Designing a nanobody against bacterial dimethylargininase

Our target was a bacterial dimethylargininase, an enzyme that breaks down methylated arginines. The site combined a helix, neighbouring strands and loops, and the C-terminal tail of the sequence shown.

The target: MWIAITREVSPALAACQLSFVERDAIDVDRARAQHAAYRAALEGLGCRVLELPAEAAWPDSVFVEDVALAFDELAIATRPGAESRRDEGSAVLELLGSVRAVSRIEAPGTLDGGDVLRIGKRVFVGISARSNAAGHGQLRDLLAPHGYTVESVAMRDCLHLKSAVTQVGESTVLVNPAWVDIGPFAGYDCIEIDPTEPHAANAVRVGDALLYPDGFPQTLARLRSAGIDVTTVDVSELQKAEGAVTCCSILLRSGAAPASA

The starting nanobody: QWQLVESGGGLVQAGGSLRLSCTASGRTDGDFSDGWYRQTAGNEREWVAFILSSGFALYADSVKGRFTISRDNAKNTVYLQMNSLKPEDTAVYYCARWRVPYNPRDPIYYWGQGTPVTVSS

The predicted pose of the binder on its target:
């Protein structure tokens, strides 16, 4: 059983933080409808969705990916690089605490969850303005007892590592090679995005199924030519907020309840 | 730290109702969450319902619309009202209380001893 933690779109979404896209008008009601369809698509792929209520104080709070990480053995409270986002995570962490032991990234470390790509026991972390060396080191130390390896990855011209590379198959990644070095991923089959679709590398994998944004027909054709079963969803209003499909959920396998203290 | 005691379990016919109670002893200040879990023989415990520190409640799909979690802070008690019970609801029910620790090495989870519920067909 997959669990997906989500949060309803903030009424303040139009005031979101932007780094690498120009501000465009956001229709918040349409964003809410798109987010509802995104949740329904996750449910159709076999996720149990746990949805938190909207937070008017935090425009970016729909993007729960950045505030916490979920692994089979523990959850980790991140410490977002944007200081304005550091108070968003409390209800997300309470939910994660019901099914995982919770650890924290502490100052001076910073870490956005969008910079963290997990493929099995290999964890890749983007070197970005949002996620610093101390955050990388703390993540490595927290995960090493559980058999994970953590590798820092150079990236450029994008907000997060998962803007540039995501897993789309058991041994396959989807990559924008203009934004990330592909050397760390040499052990995987690499599908390159169409260069006319620079934002097309972000996909959500649920078991063997893939949830993918509308609007990237050239890259979608490459995915389907590789035999990947792709379900699409319209997240165009969320994309104006520099969001994508991984950003709107934290996915974890249902597991044993936390051990007694 | 808390000690949790469940009550209210028992035998009930399908379609019936039970109300489980979980009373915590110890301090009641600070942010905490409560939850109900259940376990059948040979399986891991599964979550049933959570109530967050804000009072926001969440439910497993299998119990939505039939079960209600609530908290009475004055009595330091968490309830699970179970209506329209099915044989599939037969399990040992455990209450839990937790908080997200400031220090990751602190113990943060407390469990009751469990109360058995049997739903006969």

Residues are numbered sequentially along each chain, rather than by an antibody scheme. However believable, the structures and binding effects here were predicted, never measured. Each mutant was built on, and compared with, the best design so far, which I will call the baseline.

1. We began with F32→L/Y109→F, in CDR1 and CDR3, and predicted binding was stronger. Binder F32 had only grazed target E94, and leucine made no lasting contact. Without its hydroxyl, residue 109 gave up hydrogen bonds to the backbone of target G97 and R100, but it settled against S98 while holding on to P258 and A261. Perhaps a plain ring fitted more comfortably, though neither mutation was tested alone. Both entered the baseline.

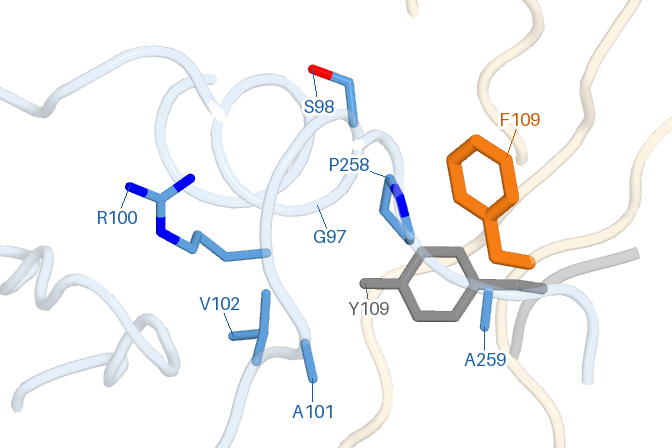
Y109→F, with the old side chain gray, the new one orange, and target residues including G97, S98 and P258 blue. Only one of the repeated predictions is pictured each time, with dashes for its possible hydrogen bonds; the text follows the consensus of the predictions, so the two can differ.

2. With F56→R, in CDR2, the predicted effect was strongly negative. The phenyl ring had rested on target L52 and P53, whereas the mutant could not be placed reliably. A charged side chain probably suited that nonpolar patch poorly, and F56 stayed.

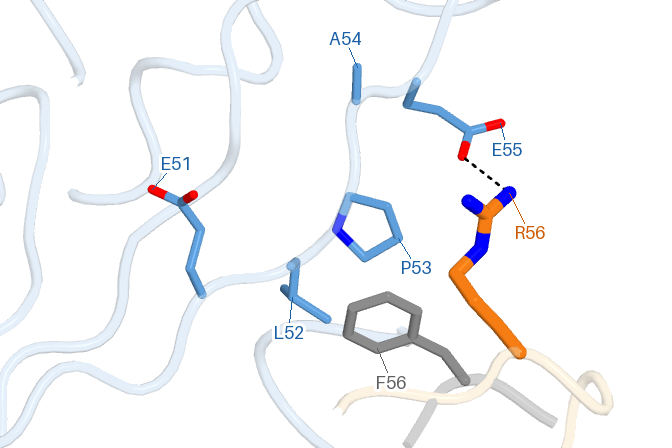
F56→R beside target E51, L52 and P53.

3. Y102→E/F109→Q, both in CDR3, left predicted binding about the same. Binder residue 102 went from no stable contact to brushing target V102. The glutamine hydrogen-bonded to the backbone of target S98 but lost the ring's contacts with P258 and A261. Meanwhile, binder I108 reached target R100, and binder W111 left target A257. Gains and losses may have cancelled, and the baseline stood.

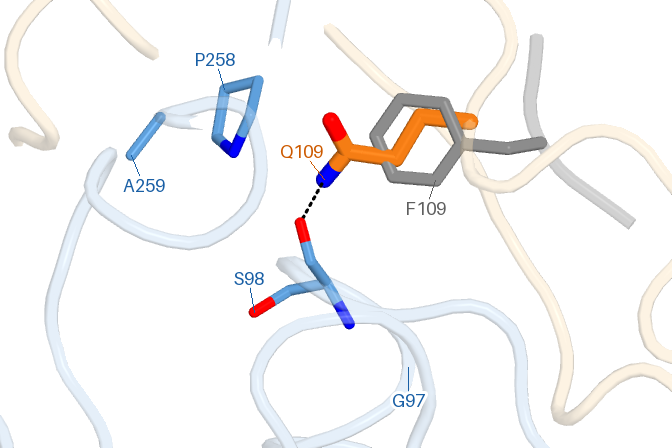
F109→Q with target G97, S98, P258 and A259.

4. F56→I, in CDR2, was neutral by the model and was not kept. Isoleucine still lay against target P53, though no longer against L52. Set beside the arginine result, this suggested that nonpolar character mattered more here than an aromatic ring.

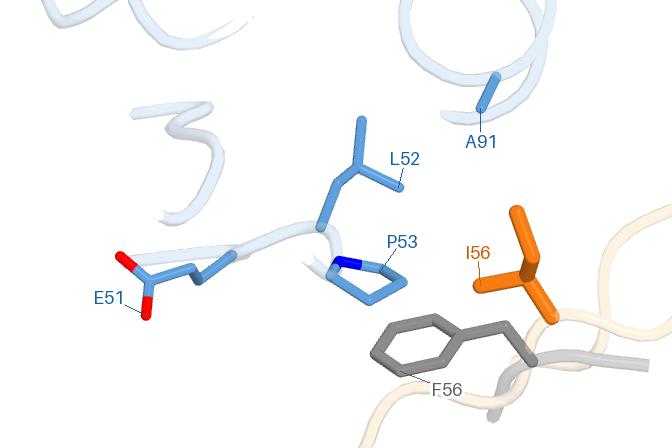
F56→I near target E51, L52 and P53.

5. Next came S33→R/P101→Y, in CDR1 and CDR3, with essentially no predicted effect. Arginine replaced serine's hydrogen bond to target E94 with packing and a salt bridge. Where proline had skimmed target V102, tyrosine lay across L93, V102 and R104, although binder V100 lost its own contact with V102. The richer contacts did not explain the flat result, and neither mutation was retained.

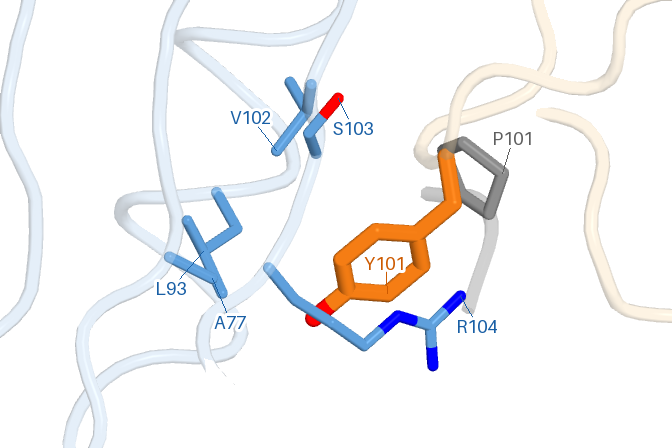
P101→Y with target L93, V102 and R104.

6. L58→D, in CDR2, made the nanobody far less likely to bind, by the model. Leucine had nestled against target L50 and L95, and with aspartate no dependable binding arrangement emerged. Stripping water from a carboxylate to set it between leucines would be costly, which was the likely reason. L58 remained.

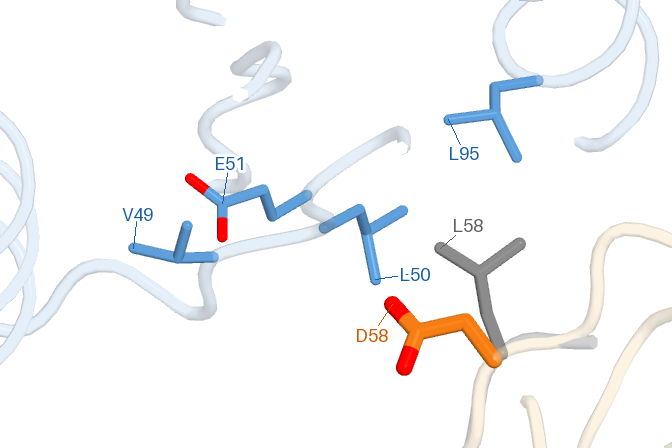
L58→D, overlaid on the earlier design's pose, with target L50 and L95.

7. For P107→V, in CDR3, the predicted effect was positive. Proline had touched A261 at the tip of the target's tail, while valine sat against G97 and V102, where the helix led into a strand. A small, branched hydrophobe may have found firmer support there, and removing proline may have let the loop adjust. This mutant became the baseline.

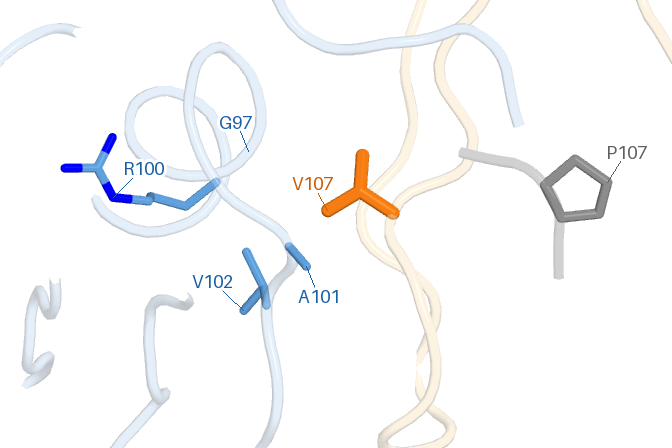
P107→V, with the old binder overlaid on the new pose, near target G97 and V102.

8. V100→Y, also in CDR3, weakened predicted binding and was dropped. Valine had leaned on target V102, but tyrosine lay against L93 and E94 instead. Binder F109 also lost its backbone hydrogen bond to target A261, and binder Y110 lost its packing there. The larger ring seemed to disturb the rest of the loop.

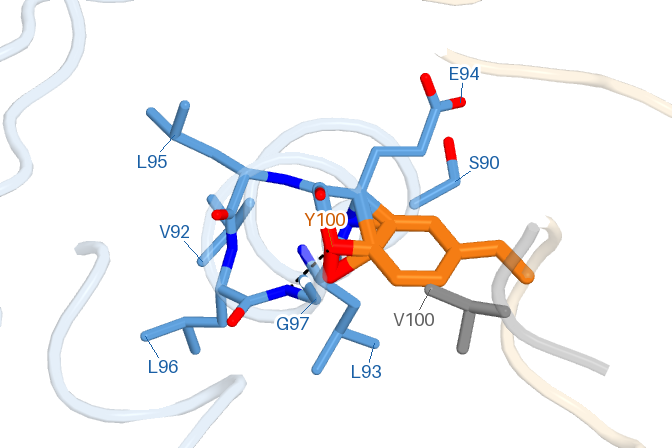
V100→Y alongside target L93, E94 and G97.

9. After P104→M, in CDR3, the modelled likelihood of binding hardly moved. Proline's backbone had hydrogen-bonded to target S103, while methionine found no persistent partner. That bond apparently counted for little, and the baseline was unchanged.

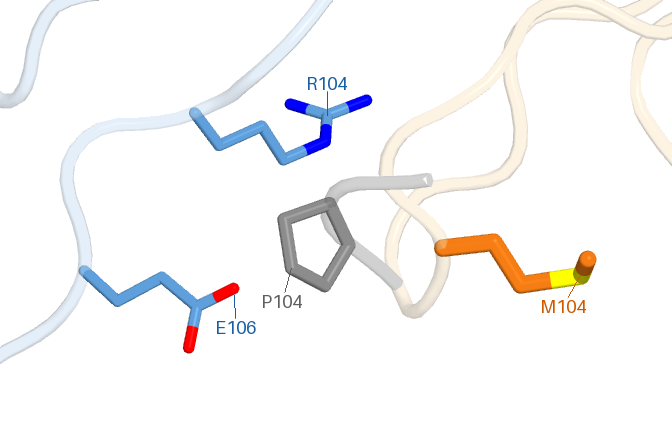
P104→M with target R104 and E106.

10. The CDR2 pair S53→G/F56→L gave much weaker predicted binding and was discarded. Glycine kept the backbone hydrogen bond to target E94 but lost the one from serine's hydroxyl, while leucine still met target P53. Binder S33 also lost its bond to E94, and binder L58 came away from target L50. Since isoleucine had been tolerated at 56, glycine was the likelier cause, though the pair could not establish that.

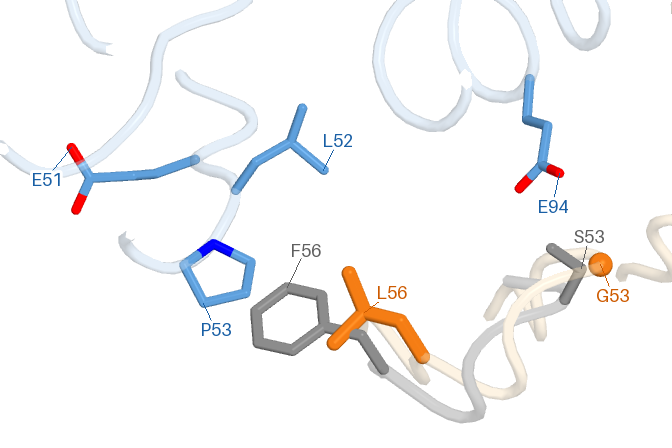
S53→G/F56→L with target L52, P53 and E94.

11. S53→K, on its own, had a negative predicted effect. Lysine preserved the backbone bond to target E94, lay along that residue and formed a hydrogen bond to target S90. Evidently these did not make up for the short hydroxyl's bond to the E94 carboxylate, so serine stayed.

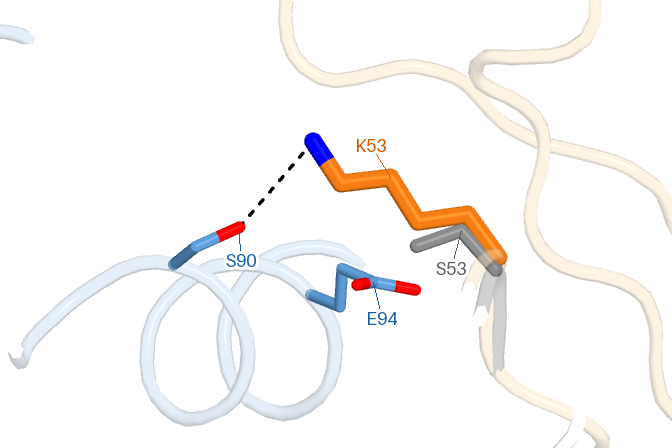
S53→K beside target S90 and E94.

12. P104→L, in CDR3, made no real difference to predicted binding and was not carried forward. The backbone bond to target S103 disappeared, and leucine only grazed target R104. As with methionine, a larger hydrophobe seemed to find little to hold.

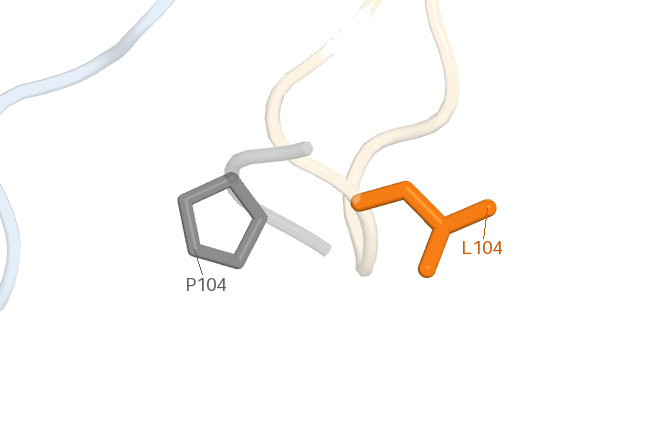
P104→L, with the old binder overlaid on the new pose and no target residue near enough to draw.

13. With V100→I/D106→G, in CDR3, the nanobody was more likely to bind, by the model. Isoleucine maintained valine's packing against target V102. Aspartate had lacked a regular partner, whereas glycine formed a backbone-to-backbone hydrogen bond with that same V102. Glycine's flexibility plausibly let the loop approach the strand, but the two contributions were not separated. Both mutations joined the baseline.

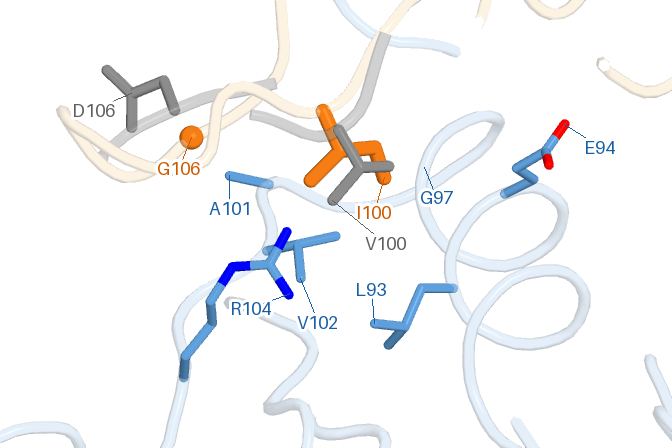
V100→I/D106→G with target L93, G97, A101 and V102.

14. R105→P, in CDR3, strengthened predicted binding and was kept. Arginine had rested on target S103 and formed a salt bridge with target E106, and proline retained only the S103 contact. The contacts alone therefore did not account for the gain. One possibility was that proline held the loop nearer its bound shape.

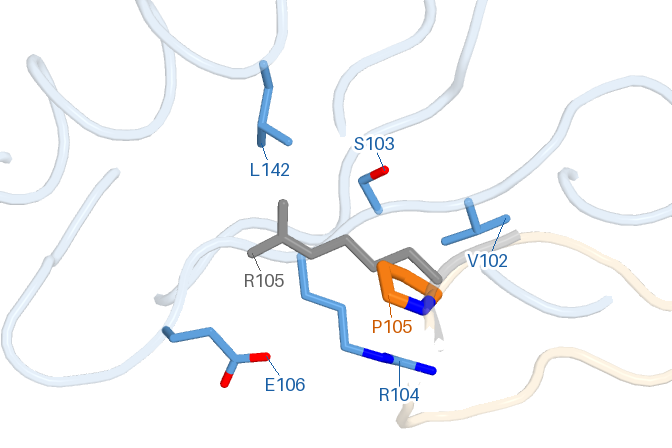
R105→P near target S103, R104 and E106.

15. F50→I/S53→T, in CDR2, had a large negative predicted effect, so the baseline stood. Isoleucine still met target L95 and S98, and threonine preserved serine's hydrogen bonds to target E94 while adding packing. New hydrogen bonds linked binder Y37 and W47 to target S98, and binder I100 to target R104. However, binder V107 left target G97, and binder W111 lost its backbone bond to target S260. These exchanges did not readily explain so large a drop. Either branched side chain might have strained the fit.

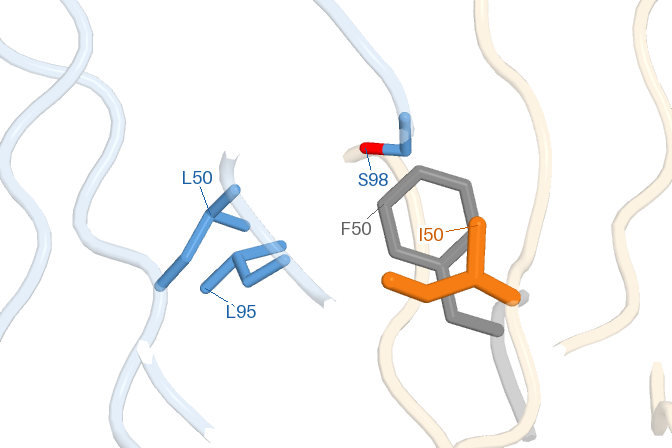
F50→I with target L50, L95 and S98.

The best design was mutant 14, carrying F32→L/V100→I/R105→P/D106→G/P107→V/Y109→F. Its predicted binding was far stronger than the starting nanobody's, and its interface was modelled with confidence.

Its sequence: QWQLVESGGGLVQAGGSLRLSCTASGRTDGDLSDGWYRQTAGNEREWVAFILSSGFALYADSVKGRFTISRDNAKNTVYLQMNSLKPEDTAVYYCARWRIPYNPPGVIFYWGQGTPVTVSS

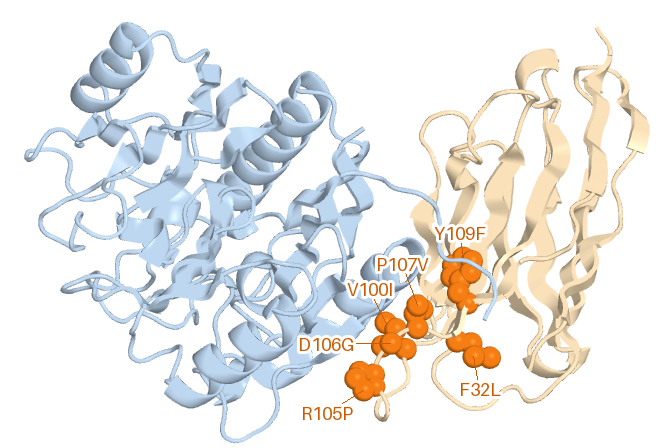
The final complex, with the target pale blue, the binder pale orange, and side chains that differ from the start as orange spheres.

So what did this target want from a binder? Around target E94, the predictions favored small hydrogen-bond donors, particularly serine at binder 53, supported by S33. Beside them they favored a nonpolar face, with binder F50 and L58 on target L95, L58 also on target L50, and phenylalanine or isoleucine at 56 on target P53. Binder W47, W98 and W111 contributed contacts too, but were never varied.

In CDR3, the predictions favored compact hydrophobes at 100 and 107, a proline and glycine at 105 and 106 running along target S103 and V102, and phenylalanine at 109 against the tail. Binder position 104 was tolerant. They argued against arginine at 56, aspartate at 58, a bulky ring at 100 and replacing S53, although only lysine was tested alone there.